The target is a bacterial PRC-barrel domain-containing protein.

Target sequence: MSITFGDNVRILSSPETDDKGLTGKLGQVYGETTPSVTAVEVIGEVRNDYAINVAIEGIGSELWFAPELLELVDHAEGTEIVIGSYRAVRKADGTWDESGTNTSKEWWQFWK

Starting minibinder sequence: SLEIKVKDKTKRFIMKFAIYLVAYLAGIRDVDVEVDEDEKTVTVKVDGETAVFYYDDKDNTLYKN

Folding the sequences together gives this model.
Amino acid sequence: MSITFGDNVRILSSPETDDKGLTGKLGQVYGETTPSVTAVEVIGEVRNDYAINVAIEGIGSELWFAPELLELVDHAEGTEIVIGSYRAVRKADGTWDESGTNTSKEWWQFWK
Amino acid sequence: SLEIKVKDKTKRFIMKFAIYLVAYLAGIRDVDVEVDEDEKTVTVKVDGETAVFYYDDKDNTLYKN
Repeated sequence: MSITFGDNVRILSSPETDDKGLTGKLGQVYGETTPSVTAVEVIGEVRNDYAINVAIEGIGSELWFAPELLELVDHAEGTEIVIGSYRAVRKADGTWDESGTNTSKEWWQFWK
Repeated sequence: SLEIKVKDKTKRFIMKFAIYLVAYLAGIRDVDVEVDEDEKTVTVKVDGETAVFYYDDKDNTLYKN
């Protein structure tokens, strides 16, 4: 799959996206989900039980889309994330320039 | 606590972005995130478990308890 967390995307035309006024809008990928588990409403036809969360410019909310309704624009180069001593900067090729200790599983345990 | 820097985003988006990012890095899908801007809380639900975090307007840090 070519679209991943943090990517900038454009919403493609379909009967549903045209009707909702979403076609052509830009957004950023915030997550992914298994709709049969989370029961989120998905725009588009759900295939492979997979949907992508996009934070859309101008509407102040995030919506879930079928992946085929999204077009990759770029990888949001320059997005910087700092969590404790861990730092990651998004590169143009869609990878993260990381430094420090990636303890994400420990962070999740901390949250519980 | 979690300290987050993300360019040109509202506080609501920054808080959601942070939670989804940590989930992504941990290989966790299916995260439910709700931000209550009046109470300044972020409620995260994964696998039937719930955690509540707090923030303020001064920085981009999530606090537990």

All structures and binding changes described here are computed predictions, untested by experiment.

## Variant 1: D8Q and T10N

The binder's loop residues D8 and T10, neither in steady contact with the target, become glutamine and asparagine. Predicted affinity increases, and both mutations are carried forward. Q8 hydrogen-bonds to target Q28 and rests against target T79, while N10 finds no lasting partner. The longer, neutral glutamine may reach this polar patch better, though neither mutation is tested alone.

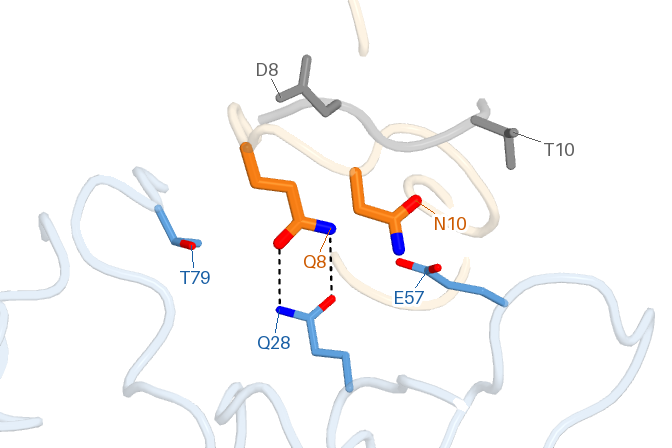
D8Q and T10N with target Q28, E57 and T79; old side chains are gray, new ones orange and target residues blue. Throughout, dashed lines are the polar contacts of just the one model drawn; the text goes by what most predictions agree on, which may be fewer bonds.

## Variant 2: L25T

In the binder's helix, L25 touches target Y86 and makes a backbone hydrogen bond to target S104. With threonine here, predicted binding is reduced, so leucine stays. T25 also bonds to S104 but loses Y86, suggesting that a small polar side chain covers this surface less well.

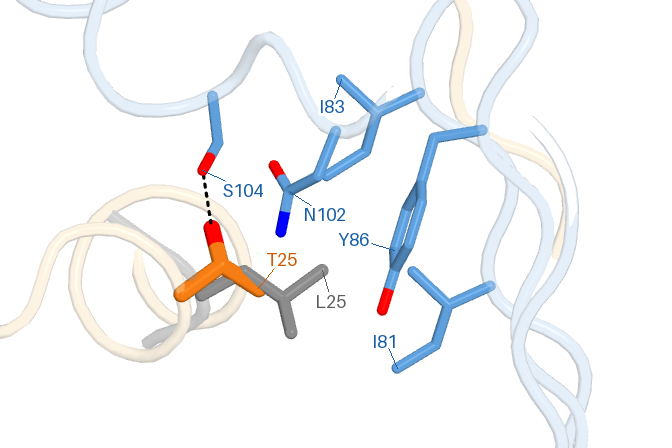
L25T with target I81, I83, Y86 and S104.

## Variant 3: I4A and I28K

I4, in the binder's first strand, lies against target I81 and I83, and loop residue I28 meets target W108. Changing them to alanine and lysine is computed to be unfavorable, and both mutations are dropped. The variant cannot be placed reliably on the target, so lost hydrophobic contact is only a plausible explanation.

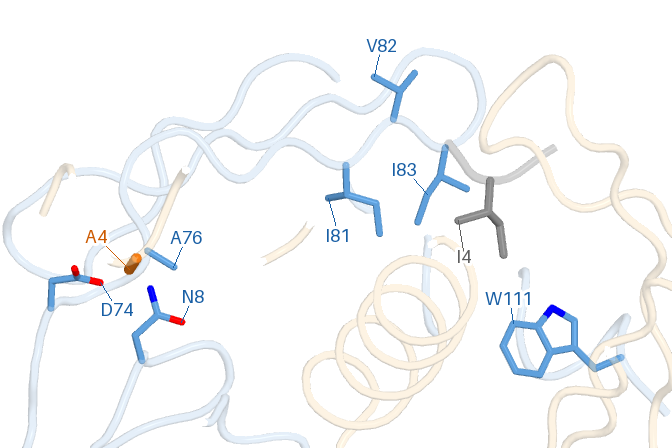
I4A laid onto the earlier design's pose, with target I81, V82 and I83.

## Variant 4: I4M and D30T

Binder I4 now becomes methionine, while threonine replaces loop residue D30, which hydrogen-bonds to target T33 and touches target T38. Predicted binding is essentially unchanged, and neither is kept. The binder shifts: M4 meets target I83 and W107, and T30 meets target T34 and V37. These gains may offset lost backbone hydrogen bonds to target E80 and V82.

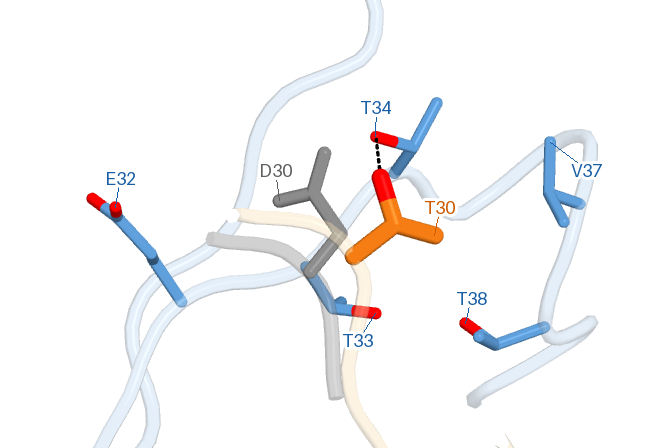
D30T with target T33, T34, V37 and T38.

## Variant 5: L21V and D30Q

Binder helix residue L21, nestled against target F5, I81 and W96, shrinks to valine, and binder D30 becomes glutamine. Predicted affinity holds about level, leaving the best design so far in place. V21 retains F5 and I81 but loses W96, while Q30 only grazes target T38. Both positions appear to tolerate some change.

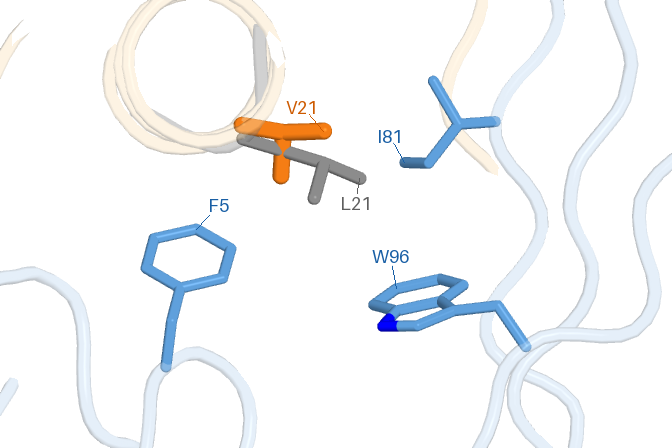
L21V with target F5, I81 and W96.

## Variant 6: F17A and R29N

The binder's helical F17 contacts target F5, G6, Q28, Y30 and T79, and its loop residue R29 engages target E32 and T33. With alanine and asparagine in their places, the modelled interface deteriorates, and the pair is discarded. A17 reaches only Y30, and N29 has no steady partner. Either loss of reach could be responsible.

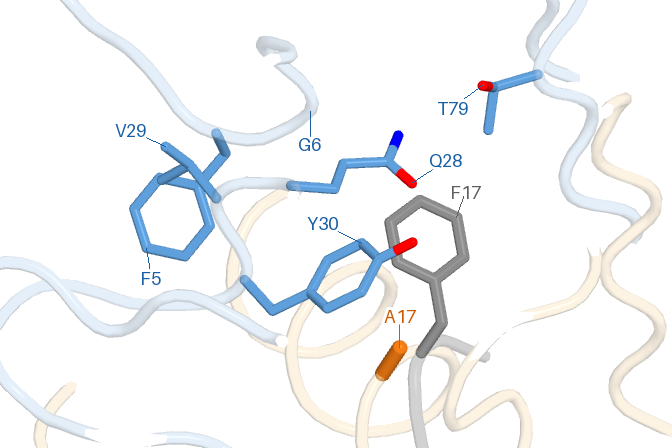
F17A with target F5, G6, Q28, Y30 and T79.

## Variant 7: V6R and K7H

In the binder's first strand, V6 touches target I81, and K7 pairs backbone to backbone with target E80. Predicted affinity decreases with arginine and histidine here, so neither is retained. The binder moves, R6 merely brushes target N8, and H7 loses the pairing. A charge beside hydrophobic I81 may help dislodge the strand.

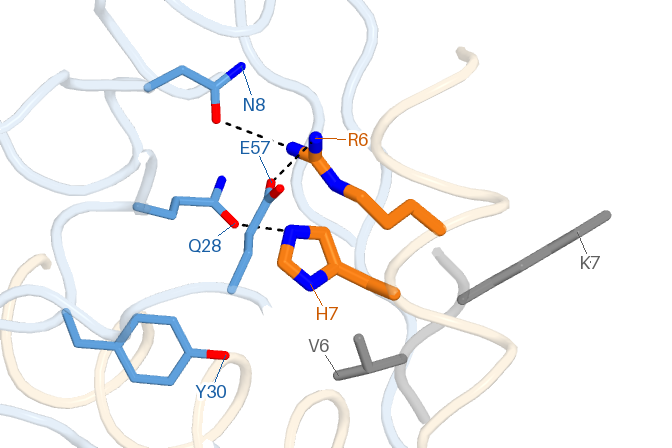
V6R and K7H with target N8, Q28, Y30 and E57.

## Variant 8: V6L and Y20K

Binder V6 becomes leucine, and lysine replaces helix residue Y20, which leans on target F5 and Y30. Predicted binding is about the same, and neither is adopted. L6 meets target T79, while K20 keeps F5 and hydrogen-bonds to target N53 and the Y30 backbone. The binder's first strand slips in its pairing with the target, perhaps cancelling any benefit.

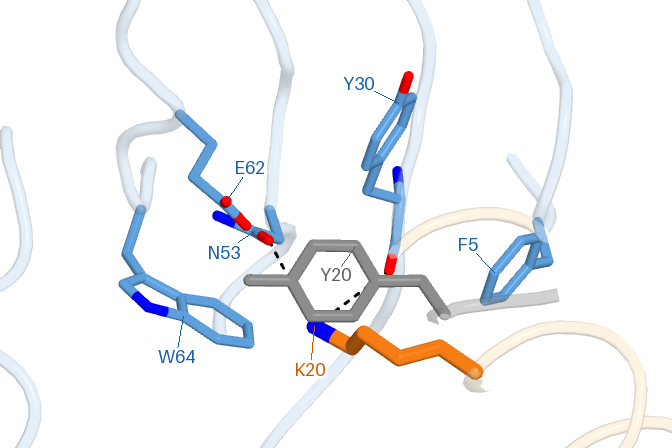
Y20K with target F5, Y30 and N53.

## Variant 9: T50Q

T50, in the binder's fourth strand, only skims target W111 and K112. Glutamine leaves predicted affinity roughly where it was and is not kept. Q50 makes no consistent contact, suggesting that this position contributes little.

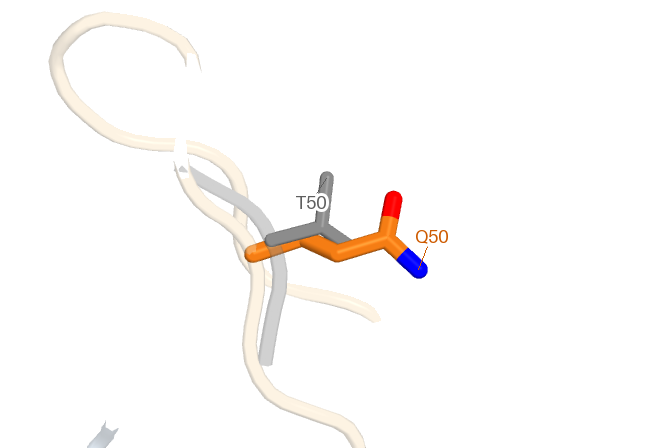
T50Q, with no target residue close enough to draw.

## Variant 10: F13E

Glutamate replaces binder loop residue F13, which touches target Y30, A55 and G60 and bonds to Y30 through its backbone. Predicted affinity increases greatly, making this the best design so far. E13 hydrogen-bonds to both the backbone and side chain of target S61. A carboxylate suits these amide and hydroxyl donors, apparently enough to outweigh repulsion from nearby target E62.

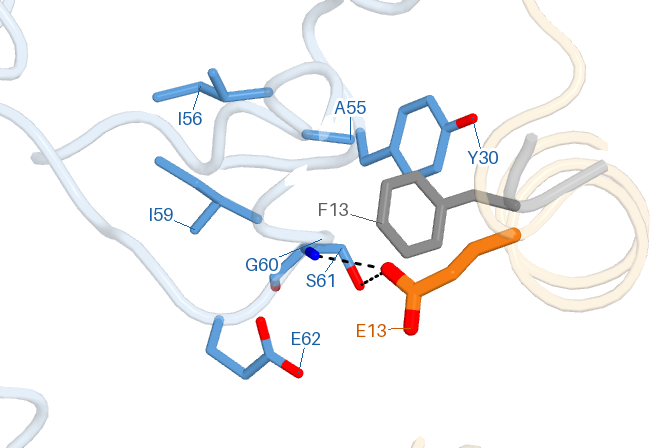
F13E with target Y30, G60, S61 and E62.

## Variant 11: F17L and Y20F

Binder F17 and Y20 both contact target F5 and Y30, and F17 also reaches target T79. With leucine at 17 and phenylalanine at 20, the modelled interface deteriorates sharply, and both are dropped. L17 loses T79, F20 loses F5, and binder I4 leaves target I81 and I83. Poorer helix packing may unsettle the strand as well.

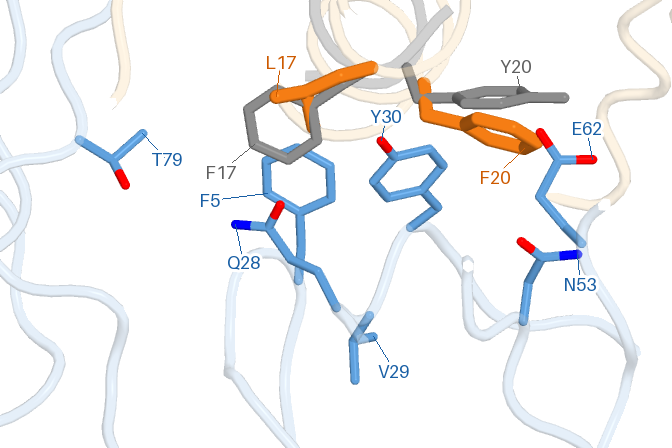
F17L and Y20F with target F5, Y30 and T79.

## Variant 12: F17L and Y20R

At the same two helix positions, F17L is now paired with arginine. Predicted binding is greatly reduced, and the variant is set aside. L17 again misses target T79, R20 lies against target Y30 and W64, and backbone bonds to target E80 and V82 disappear. Suspicion falls on the shared F17L, although it is never tested alone.

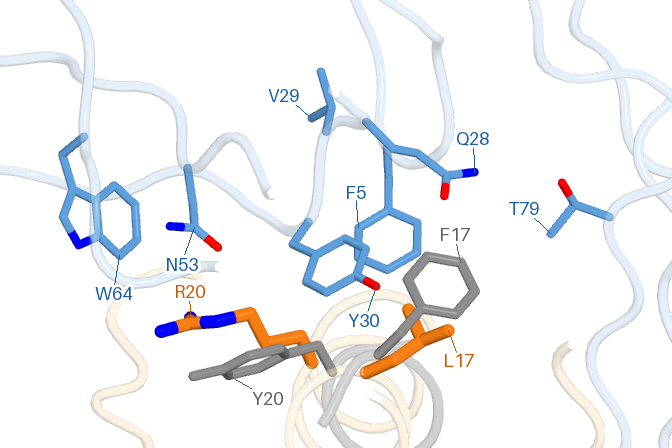
F17L and Y20R with target F5, Y30, W64 and T79.

## Variant 13: Q8F

Binder Q8 hydrogen-bonds to target Q28 and T79 in the best design so far. Phenylalanine here is computed to be strongly unfavorable, so glutamine remains. F8 turns to target Y30, and backbone pairing with target E80 and V82 is lost. The ring cannot reproduce the amide's hydrogen bonds, which probably secure the end of the binder's strand.

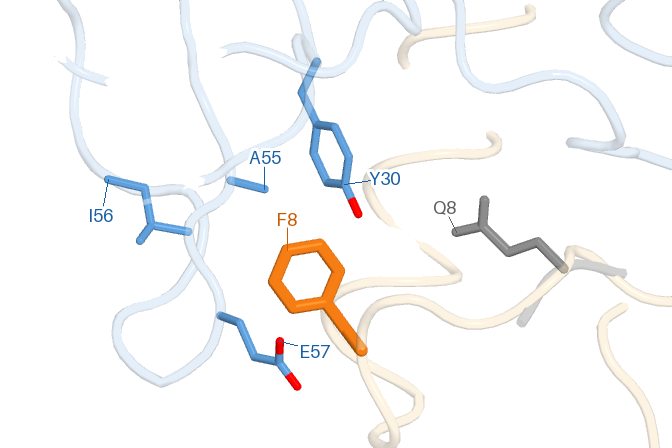
Q8F with target Y30, A55, I56 and E57.

## Variant 14: Y20R and E49Y

Arginine again replaces binder Y20, while tyrosine replaces E49, a fourth-strand residue touching target K112. The modelled interface improves greatly, and both are carried forward. R20 keeps target F5 and Y30 and adds hydrogen bonds to target N53 and the Y30 backbone; Y49 lies along K112. Arginine's long stem and polar tip may suit this mixed surface when binder F17 is present, but the credit cannot be divided between the mutations.

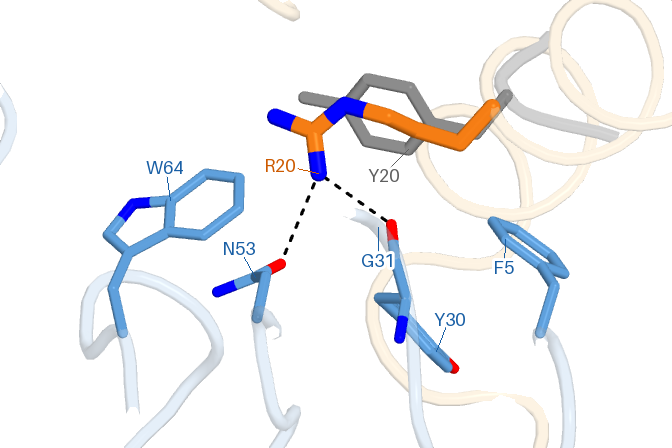
Y20R with target F5, Y30 and N53.

## Variant 15: E13Y and V44Y

Tyrosines replace binder E13, the partner of target S61, and third-strand V44, which touches target W111. Predicted affinity decreases steeply, and neither is kept. Y13 contacts target G60 without bonding to S61, while Y44 reaches target W108 as well as W111. Binder N10 also loses the hydrogen bonds it now makes to target Q28 and Y30. The added packing seems unable to repay these polar losses.

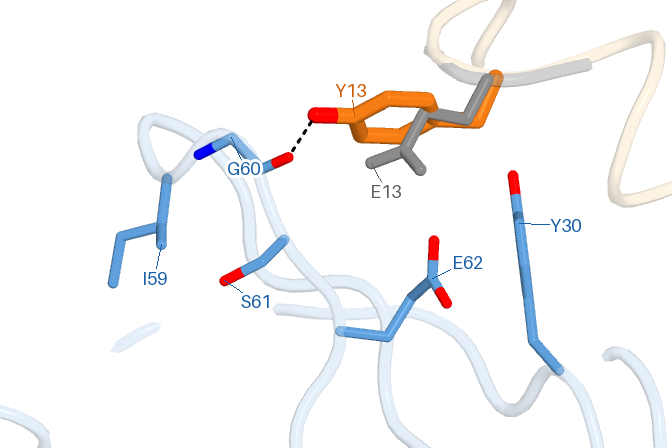
E13Y with target G60, S61 and E62.

## Variant 16: Y49R

Binder Y49, resting against target K112, becomes arginine. Predicted binding is much reduced, so tyrosine stays. R49 moves to target W111 and hydrogen-bonds to its backbone, while binder K7 and Q8 lose their bonds to the target. Repulsion from K112 is plausible, since both glutamate and tyrosine maintain that contact.

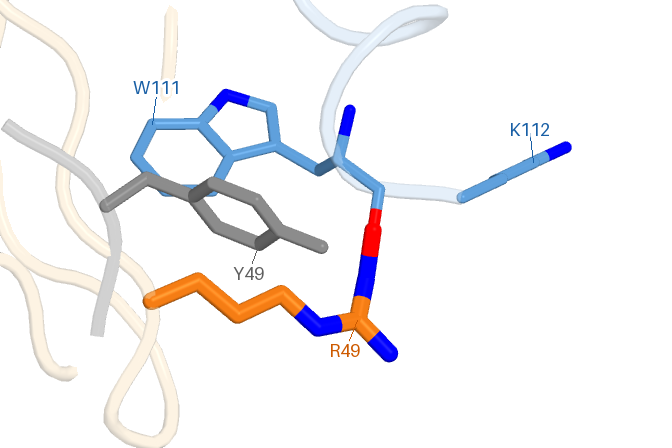
Y49R with target W111 and K112.

## Variant 17: S1I

The binder's first residue, S1, has no stable contact with the target. Isoleucine here is computed to be highly unfavorable and is rejected. I1 has no partner either, though hydrogen bonds from binder Q8 to target T79 and from binder N10 to target Y30 vanish. The local contacts do not explain this result.

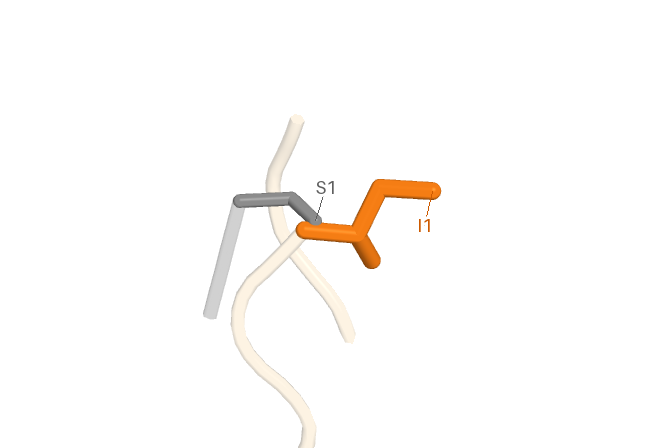
S1I, with no target residue near enough to show.

## Variant 18: L25R

Binder helix residue L25, by now only lightly touching target I81, I83, Y86 and S104, becomes arginine. The modelled interface deteriorates severely, and leucine is retained. R25 forms a salt bridge with target E98, but binder K7 and Q8 lose their hydrogen bonds to the target. As with threonine, a polar side chain may fit these largely hydrophobic surroundings poorly.

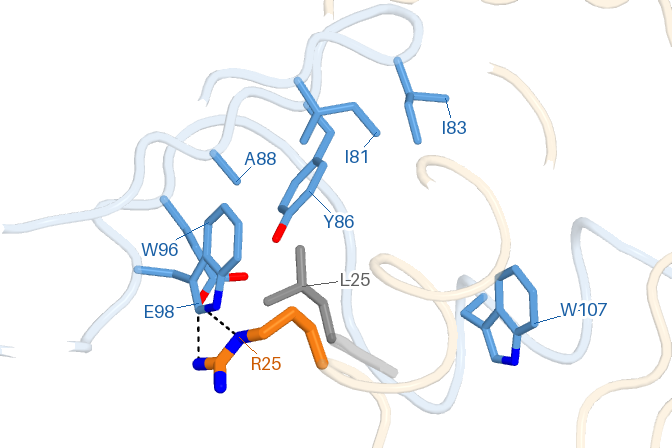
L25R with target I81, I83, Y86 and E98.

## The resulting design

The best design overall is variant 14, carrying D8Q, T10N, F13E, Y20R and E49Y. Its predicted binding is greatly improved over the start, and its interface is modelled with confidence.

Final sequence: SLEIKVKQKNKREIMKFAIRLVAYLAGIRDVDVEVDEDEKTVTVKVDGYTAVFYYDDKDNTLYKN

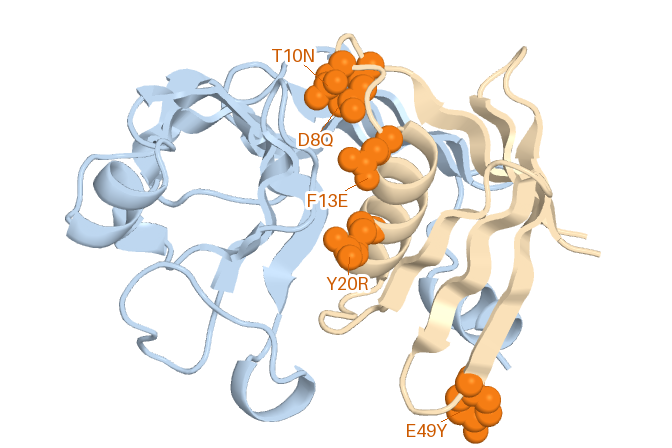
The final complex, with the target pale blue, the binder pale orange and the mutated side chains as orange spheres.

The predictions favor a binder whose first strand pairs with the backbone of target E80, V82 and G84, and whose helix covers the patch around target F5, Y30 and I81. There they favor aromatic F17, an aliphatic residue at 21, and R20, which both packs and donates hydrogen bonds, though its gain comes only alongside Y49. The binder's loop does best with hydrogen-bonding side chains: Q8 and N10 toward target Q28, and E13 toward target S61. Hydrophobic binder residues I28, V44, V46 and F53 cover target W108 and W111, while binder Y49 meets target K112.

The predictions disfavor aromatic rings at binder positions 8 and 13, threonine or arginine at 25, arginine at 49 and isoleucine at 1, as well as every tested pair that shrinks F17. A new contact, even a salt bridge, brings no predicted gain in variants that lose the strand's backbone pairing.